The target is the gamma-butyrobetaine hydroxylase-like N-terminal domain-containing protein from Alphaproteobacteria: MGLFSIERTQPVTDSKPWPTEIRLAKDKKQLTVAFDTGESHTFDAEYLRVCSPSAEVQGHSPAQKQTVPGKRDVGIMQIEPVGNYAVRIHFDDLHNTGIFSWDYFLKLARDRDEMWGGYLKDLEAKGLSRDPKPRK
The binder is a 69-residue minibinder, and its starting sequence is: QLLDKYAEYMVILSERAYPILMKAYKKLGISPKKFKKIFQKYMKKYPNGMLDPKQAAEFRAEVEAAMAQ

Modelled complex:
Amino acid sequence: MGLFSIERTQPVTDSKPWPTEIRLAKDKKQLTVAFDTGESHTFDAEYLRVCSPSAEVQGHSPAQKQTVPGKRDVGIMQIEPVGNYAVRIHFDDLHNTGIFSWDYFLKLARDRDEMWGGYLKDLEAKGLSRDPKPRK
Amino acid sequence: QLLDKYAEYMVILSERAYPILMKAYKKLGISPKKFKKIFQKYMKKYPNGMLDPKQAAEFRAEVEAAMAQ
């Protein structure tokens, strides 16, 4: 029994996946990151925003982590390269301090149900909403 | 036409991406020698390997033009 097909291309190394493309949907509400493994992950802008790795969201300790309300309609204005390992995402609510590494995108994809579900639970526990306040 | 489908898009060139992109474009008809030359040109011009939509379109157009020769 063979563990691998010999006619299939194997990764040259066992190093972690590396992106080949980043695509922002026309409505600016979904970001897709395609990796050299062939996998592709699509993230809602809201999910990226409320899980931003910025200290403004994560704080300096787990106890300081913010539950950011009102982001149901948030969009992405710009994606800015940071070195070769990450992008800074500029959201249309002017949040731009989150630097999303390739590893962090993989974590967001792997842990989506836990992280999104936890966020919704935290909103409910604090009496907060995903819905933005009406603008005047 | 990709710019018509996406609000932003970025191609990431790297040593890791090179064999994958080479294989894909070789299937489409580019010689490995021509592709390597274009790839190295863009890696020098953009050292982080990240191409914005205009730069990605330029890269693809150059590869496609080389395939036609």

The site centres on a target strand, T20 to L24, flanked by a second strand from M77 to P81. Around them lie loops carrying F4 to E7, S15 to P19, K26, K28, D36, G83 and N84, with W102 on a nearby helix. It is a mixed surface: greasy patches sit beside lysines and acids.

The starting binder lays its own first strand along the target's. Binder A7 and E8 both pair through their backbones with target L24, M10 pairs with I22, and I12 with T20. Binder Y6 covers R23 and L24, while I12 also sits against P19, T20 and I22. On the first helix, R16 forms a salt bridge with target D36 and rests on W18. Farther along, N48 touches N84, M50 reaches P81, N84 and W102, and R60 forms a salt bridge with E21.

Everything said here about structure and binding comes from calculation; none of it was measured at the bench. Each step below is compared with the template, meaning the best design up to that point.

**Step 1: E8F**

The substitution E8F, in the middle of the binder's first strand, brought a large predicted loss, so the template stayed as it was. E8 had paired with target L24 through its backbone and lain against it. With F8, the model gave no placement reliable enough to read contacts from. Swapping a charged side chain for a bulky aromatic one may not suit this spot, but the contacts cannot show why.

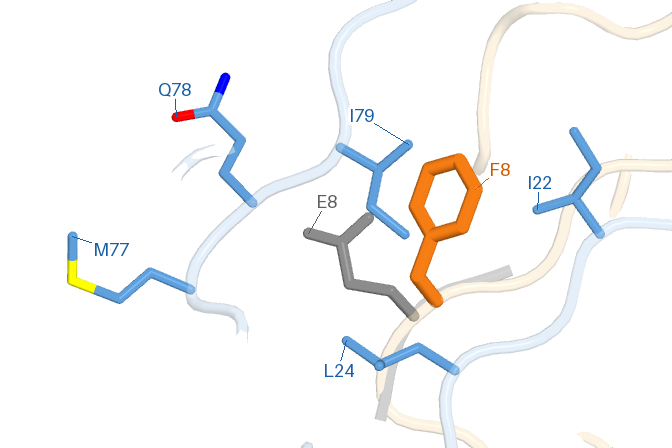
Close-up of E8F, with the old side chain in gray, the new one in orange and target residues including L24 and I79 in blue. Each close-up shows one of several predicted models, with close polar atoms joined by dashes; a bond that most other predictions lack is treated as absent in the text.

**Step 2: A7P/E15P**

Two prolines, A7P in the first strand and E15P in the first helix, reduced predicted binding, and neither was kept. A7 had paired with target L24 and touched K26 and K28; P7 held none of these, and neighbouring Y6 lost its contact with L24. Proline has no backbone hydrogen to offer a paired strand, a likely part of the problem. E15 touched nothing on the target before or after, though a proline there might still disturb the helix.

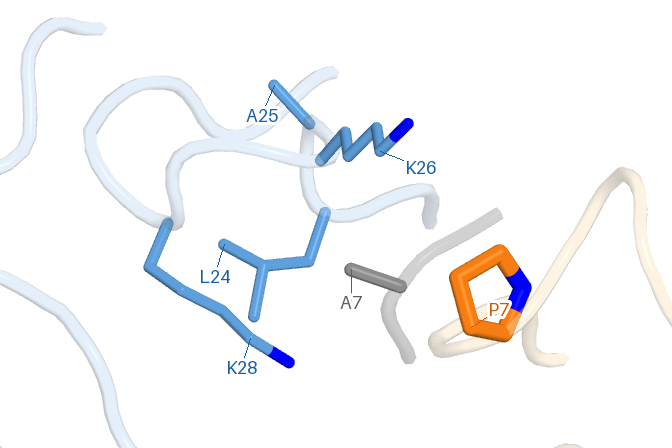
Close-up of A7P beside target residues L24, A25, K26 and K28.

**Step 3: P53A**

Replacing P53 with alanine, on the binder's third helix, gave a predicted gain, and P53A became part of the template. Neither residue touches the target. The one contact gained was distant: the backbone of binder L3 now hydrogen-bonded to target K26. Alanine suits a helix better than proline in general, so the benefit may lie in the binder's own fold, but the contacts do not settle it.

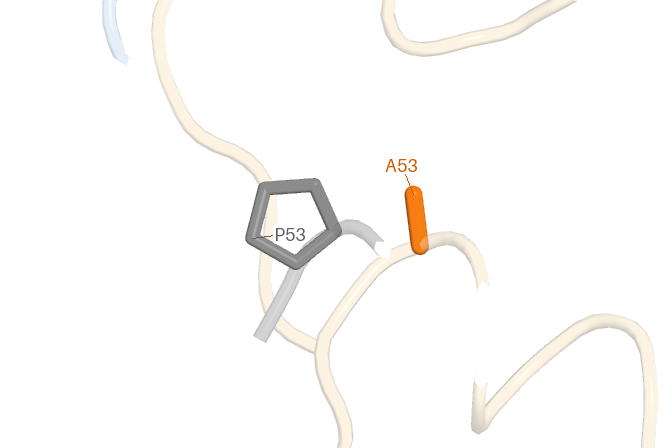
Close-up of P53A, where no target residue is close enough to be drawn.

**Step 4: A7P/Y9R**

A7P returned, this time with Y9R two residues along the same strand, and predicted binding was reduced; the template held. P7 kept only a contact with target K26, losing the pairing with L24. R9 still lay on E21 and R23 and exchanged the tyrosine's hydrogen bond to E21 for a salt bridge. That opposite-charge contact evidently did not make up for the rest, perhaps because R9 also sits beside the like-charged R23.

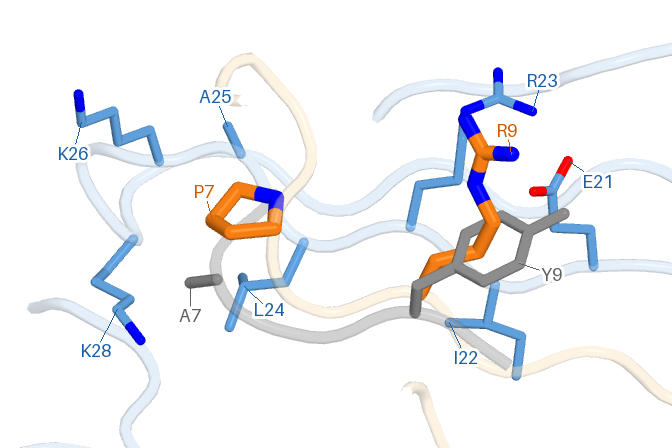
Close-up of A7P and Y9R, with target residues including E21, R23, L24 and K26.

**Step 5: A7Q/A24D**

Here A7Q, in the strand, was joined by A24D, on the first helix. The pair produced a predicted loss and was dropped. Q7 still paired with target L24 and touched K26 and K28, but no longer lay against L24 itself. D24 came close to target E21, and two acids side by side should repel each other, a plausible cost. The two effects cannot be separated.

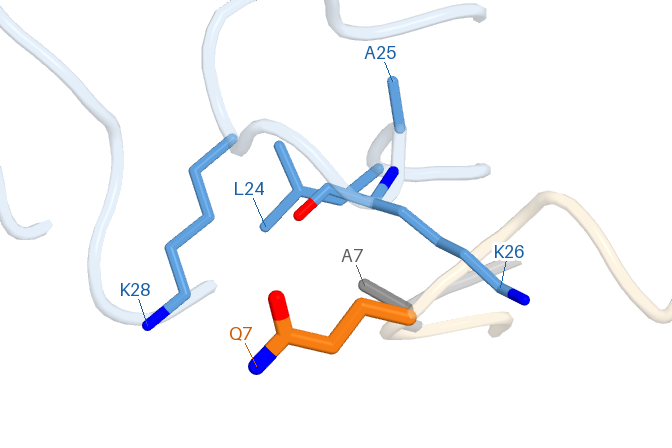
Close-up of A7Q beside target residues L24, A25, K26 and K28.

**Step 6: Y9W/I12L**

Two strand residues that face the target changed together, Y9W and I12L, and the predicted loss was large. The template was unchanged. W9 still touched target R23 but lost both the hydrogen bond and the contact with E21. L12 kept its predecessor's contacts and added W102. The whole binder shifted, however, so the cause is uncertain; the lost polar link to E21 is one candidate.

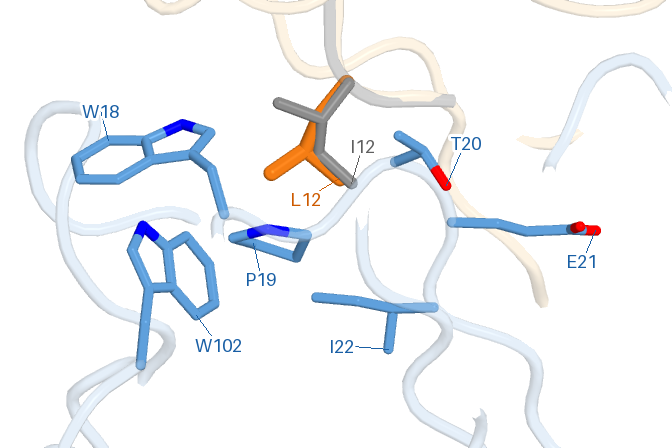
Close-up of I12L, with target residues including P19, T20, I22 and W102.

**Step 7: Y25W/E64K**

Y25W on the first helix and E64K on the third left predicted binding unchanged, and the template was kept. None of the four side chains, old or new, had a lasting contact with the target. That fits the flat result, although two small opposing effects could also cancel out.

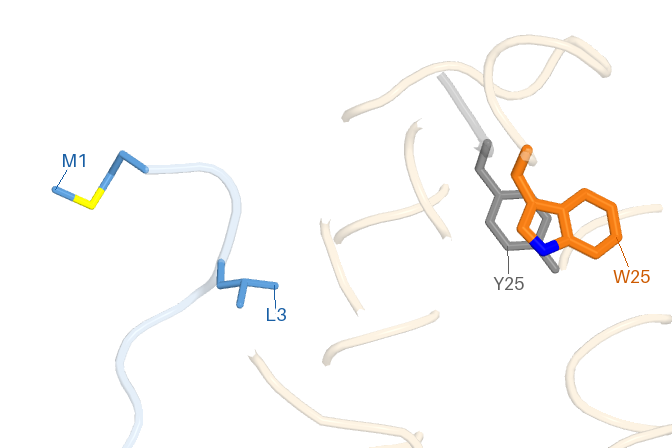
Close-up of Y25W, with target residues M1 and L3 drawn.

**Step 8: Y6Q/M50I**

This step combined Y6Q, just before the strand, with M50I, in a loop at the other end of the site. Together they cost a great deal of predicted binding, and neither went forward. Y6 had covered target R23 and L24; Q6 only grazed K26, and the neighbouring A7 lost its pairing with L24. I50 kept all of M50's contacts, with P81, N84 and W102. Suspicion therefore falls on the loss of the aromatic ring at position 6, though M50I was not tested alone.

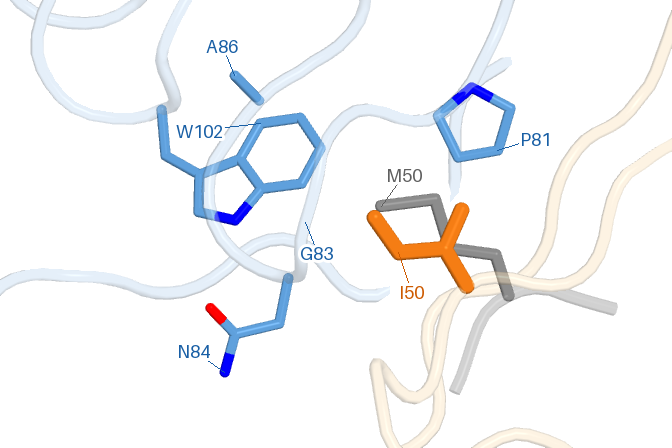
Close-up of M50I, with target residues including P81, N84 and W102.

**Step 9: A7P/E8Q**

A7P was tried once more, now beside E8Q, and the result was a large predicted loss that left the template in place. P7 held no target contact. Q8 still paired with L24, but the hydrogen bond from E8's side chain to the backbone of target I79 was gone. Glutamine is close to glutamate in size but has no charge, which may matter here; the proline next door clouds the reading.

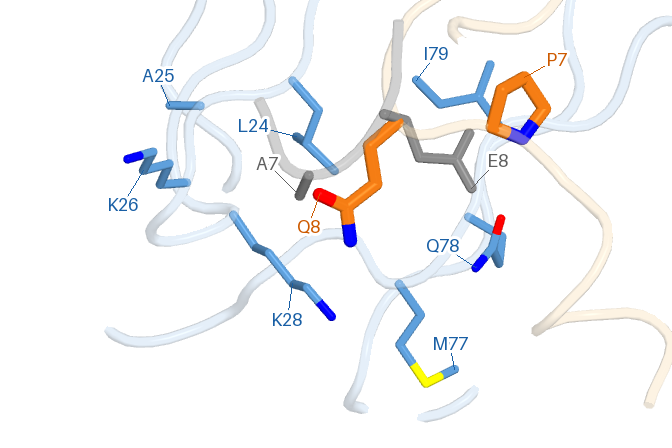
Close-up of A7P and E8Q, with target residues including L24, K26 and I79.

**Step 10: V11S/R60K**

V11S in the first strand and R60K on the third helix sharply reduced predicted binding, so both were discarded. V11 had made only slight contact with target T20, and S11 did little more, brushing T20 and E21. Position 60 had no steady contact in the template, its starting salt bridge having gone, and K60 found none. Yet the binder moved, and Y6 left R23 and L24. Serine's polarity may have weakened packing within the binder, but that is a guess.

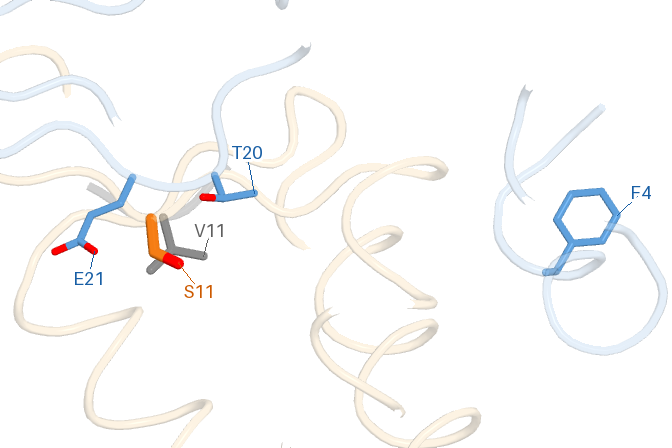
Close-up of V11S, with target residues F4, T20 and E21.

**Step 11: I12Q/A24W**

With I12Q in the strand and A24W on the first helix, the predicted loss was again large, and the template stood. I12 had lain against target P19, T20, E21 and I22 while pairing with T20. The new model was too uncertain to say what Q12 or W24 touched. A polar side chain is a poor match for the greasy part of this patch, but a bulky tryptophan arrived with it.

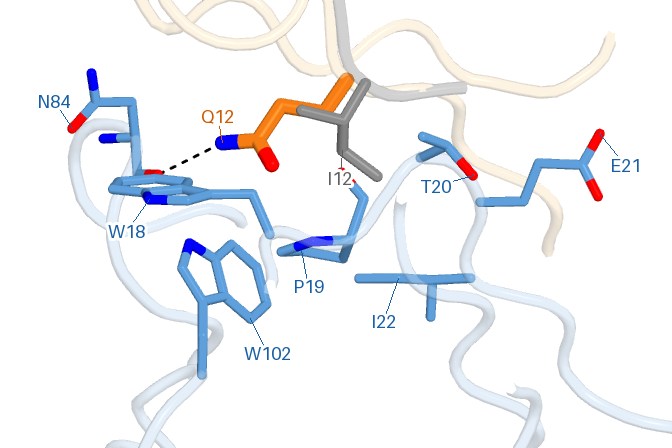
Close-up of I12Q, with target residues including P19, T20, I22 and W102.

**Step 12: A7I/I12T**

A7I and I12T altered two positions on the same strand, one made larger and one smaller and more polar. Predicted binding fell heavily, and the template did not change. No dependable placement emerged, so the new contacts cannot be described. Threonine offers less greasy surface than isoleucine against P19 and I22, a possible reason, while the share due to I7 stays unknown.

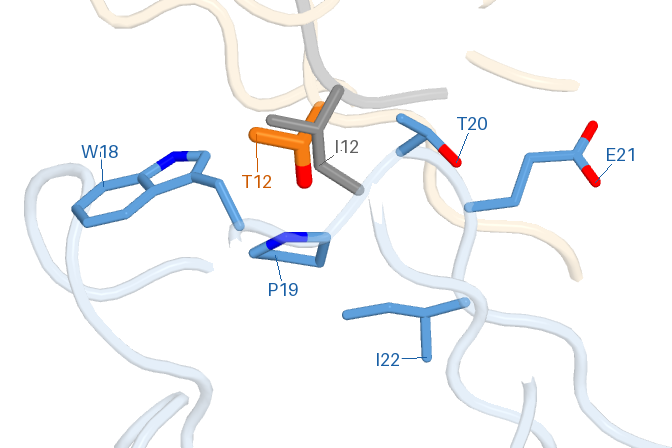
Close-up of I12T, with target residues including W18, P19, T20 and I22.

**Step 13: A7S/F59P**

A7S, a small change in the strand, came with F59P on the third helix, and a predicted loss followed. Neither was adopted. S7 kept every contact A7 had made, with target L24, K26 and K28, and position 59 touched nothing either way. The contacts do not explain the result. Proline often disrupts a helix, so F59P is a reasonable suspect.

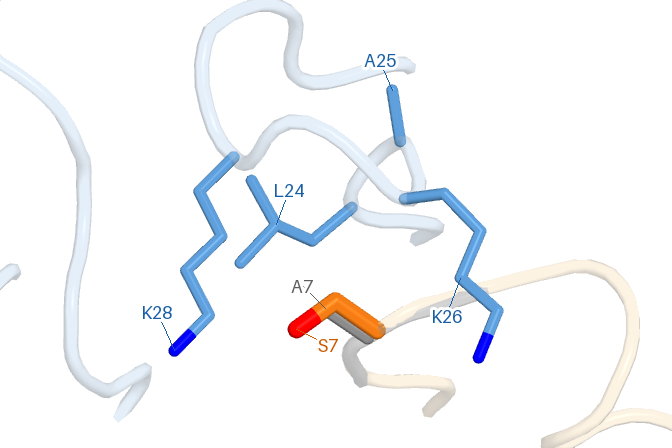
Close-up of A7S beside target residues L24, A25, K26 and K28.

**Step 14: L3F**

L3F, a single substitution in the loop before the strand, left predicted binding unchanged, and L3 stayed in the template. F3 lost the backbone hydrogen bond to target K26, and N48 let go of G83. Losing that bond at no visible cost suggests it contributes little.

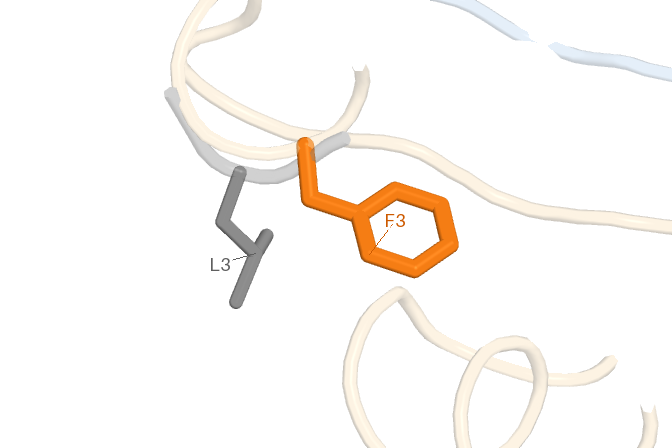
Close-up of L3F, where no target residue is close enough to be drawn.

**Step 15: L21F/R60Y**

L21F on the first helix and R60Y on the third placed two aromatic rings on the binder, and predicted binding improved. Both joined the template. The contacts say little about why: F21 had no steady hold on the target, and Y60 just grazed E21. Added aromatic surface near the target's greasy residues may help, but neither substitution can claim the gain alone.

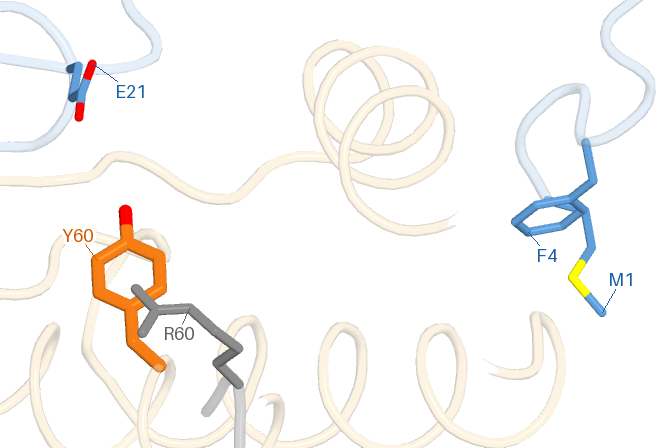
Close-up of R60Y, with target residues M1, F4 and E21.

**Step 16: A7M/F21L**

Next, A7M was paired with F21L, which undid one of the substitutions just adopted. The outcome was a large predicted loss, and the template kept A7 and F21. M7 gave up the pairing with target L24 and touched only K26. Its longer side chain may not fit where alanine lies close to the strand. Neither F21 nor L21 had a steady target contact here.

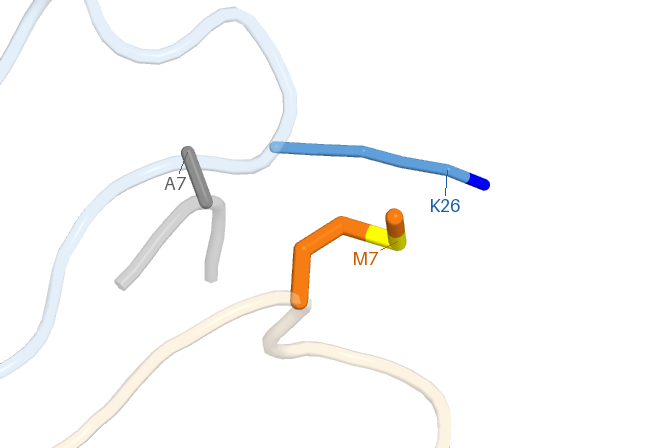
Close-up of A7M beside target K26, with the old binder laid onto the new pose.

**Step 17: A7D/E8V**

A7D and E8V, side by side in the strand, moved a negative charge from one position to the next. They caused a large predicted loss and were set aside. D7 still paired with target L24 and gained a salt bridge with K26. V8, however, lost its pairing with L24 and turned to E21 and R23, while Y9 lost its hydrogen bond to E21. The binder shifted, so one favourable charge contact was apparently no substitute for the strand's original alignment.

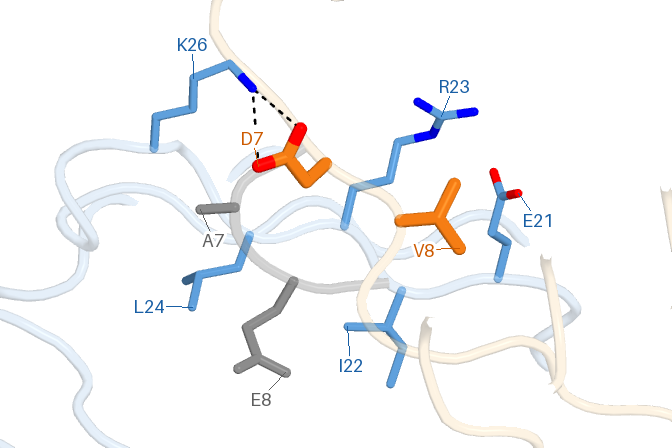
Close-up of A7D and E8V, with target residues including E21, L24 and K26 and the old binder laid onto the new pose.

**Step 18: I20V/N48F**

I20V trimmed a side chain on the first helix, and N48F put an aromatic ring in the distant loop. The two together brought a predicted gain and entered the template. V20 moved from target D36 to I6, a greasier partner. F48 touched both G83 and N84, where N48 had reached only N84. Elsewhere, F21 now lay on T20, and I12 gained W102 but left E21 and I22. Broader nonpolar contact is a fair explanation, shared between the two.

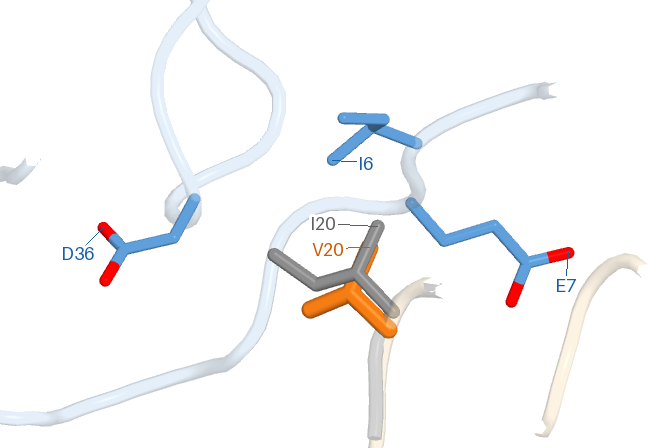
Close-up of I20V, with target residues I6, E7 and D36 and the old binder laid onto the new pose.

**Step 19: F21L/L28V**

F21L was tried again, this time with L28V farther along the same helix, and predicted binding was reduced. The template kept F21 and L28. F21 had by now settled on target F4 and T20, and L21 touched neither. Losing an aromatic ring beside F4 is a sensible explanation, though L28V, which made no contact before or after, could have contributed.

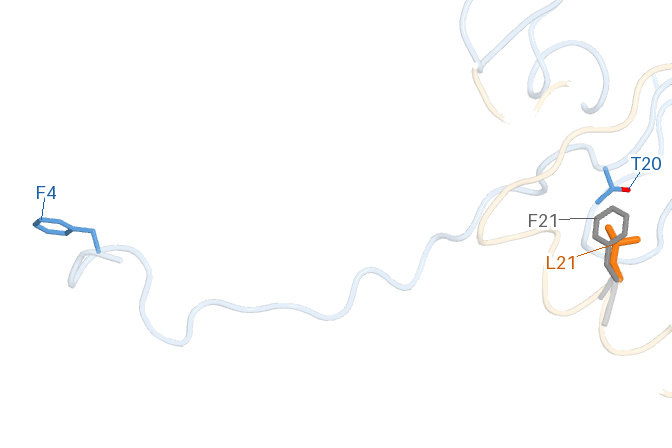
Close-up of F21L, with target residues F4 and T20.

The best design is therefore the template from step 18, which carries P53A, L21F, R60Y, I20V and N48F. Its computed gain over the starting binder is large, and its modelled interface is confident.

The final sequence is: QLLDKYAEYMVILSERAYPVFMKAYKKLGISPKKFKKIFQKYMKKYPFGMLDAKQAAEFYAEVEAAMAQ

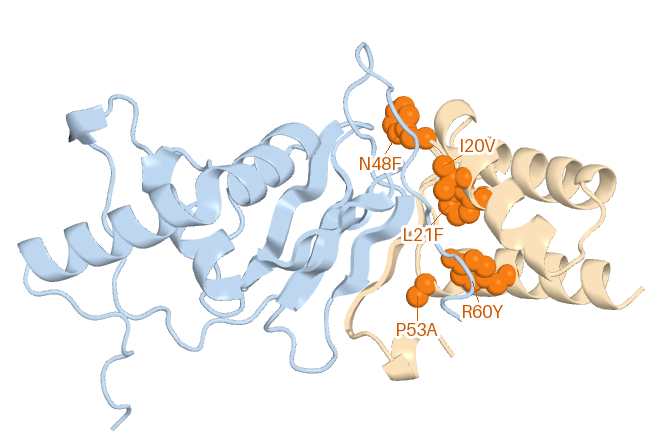
The whole final complex, with the target in pale blue, the binder in pale orange and the side chains that differ from the start as orange spheres.

**What this target wants from a binder**

The predictions favor a binder whose first strand pairs cleanly with target T20 to L24. Position 7 seems to want a small residue: proline, glutamine, isoleucine, methionine and aspartate all came with losses. Serine did too, although it kept the contacts and arrived with a helix proline, so alanine is the safe choice rather than a proven need. At position 8, glutamate outperformed phenylalanine, glutamine and valine, and only the phenylalanine was tested alone.

Y9 is best left as a tyrosine, which combines an aromatic face near R23 with a hydrogen bond to E21. Position 12 favors isoleucine against P19 and T20; leucine, glutamine and threonine all fared much worse, always with a partner. An aromatic residue at position 6, over R23 and L24, also looks important.

Beyond the strand, the predictions favor aromatic side chains at 21 and 60, near F4, and at 48, over G83 and N84, with a small greasy residue at 20 against I6. These gains came in pairs, so their separate shares are unknown. In the final model, R16 still bridges to D36, and K23 and K27 form salt bridges with E7, which suggests keeping positive charge on that face.

What to avoid follows from this: prolines in the pairing strand, acids close to E21, and polar replacements for the greasy residue at 12. A new salt bridge is no sure remedy either, since those gained at positions 7 and 9 came with overall losses.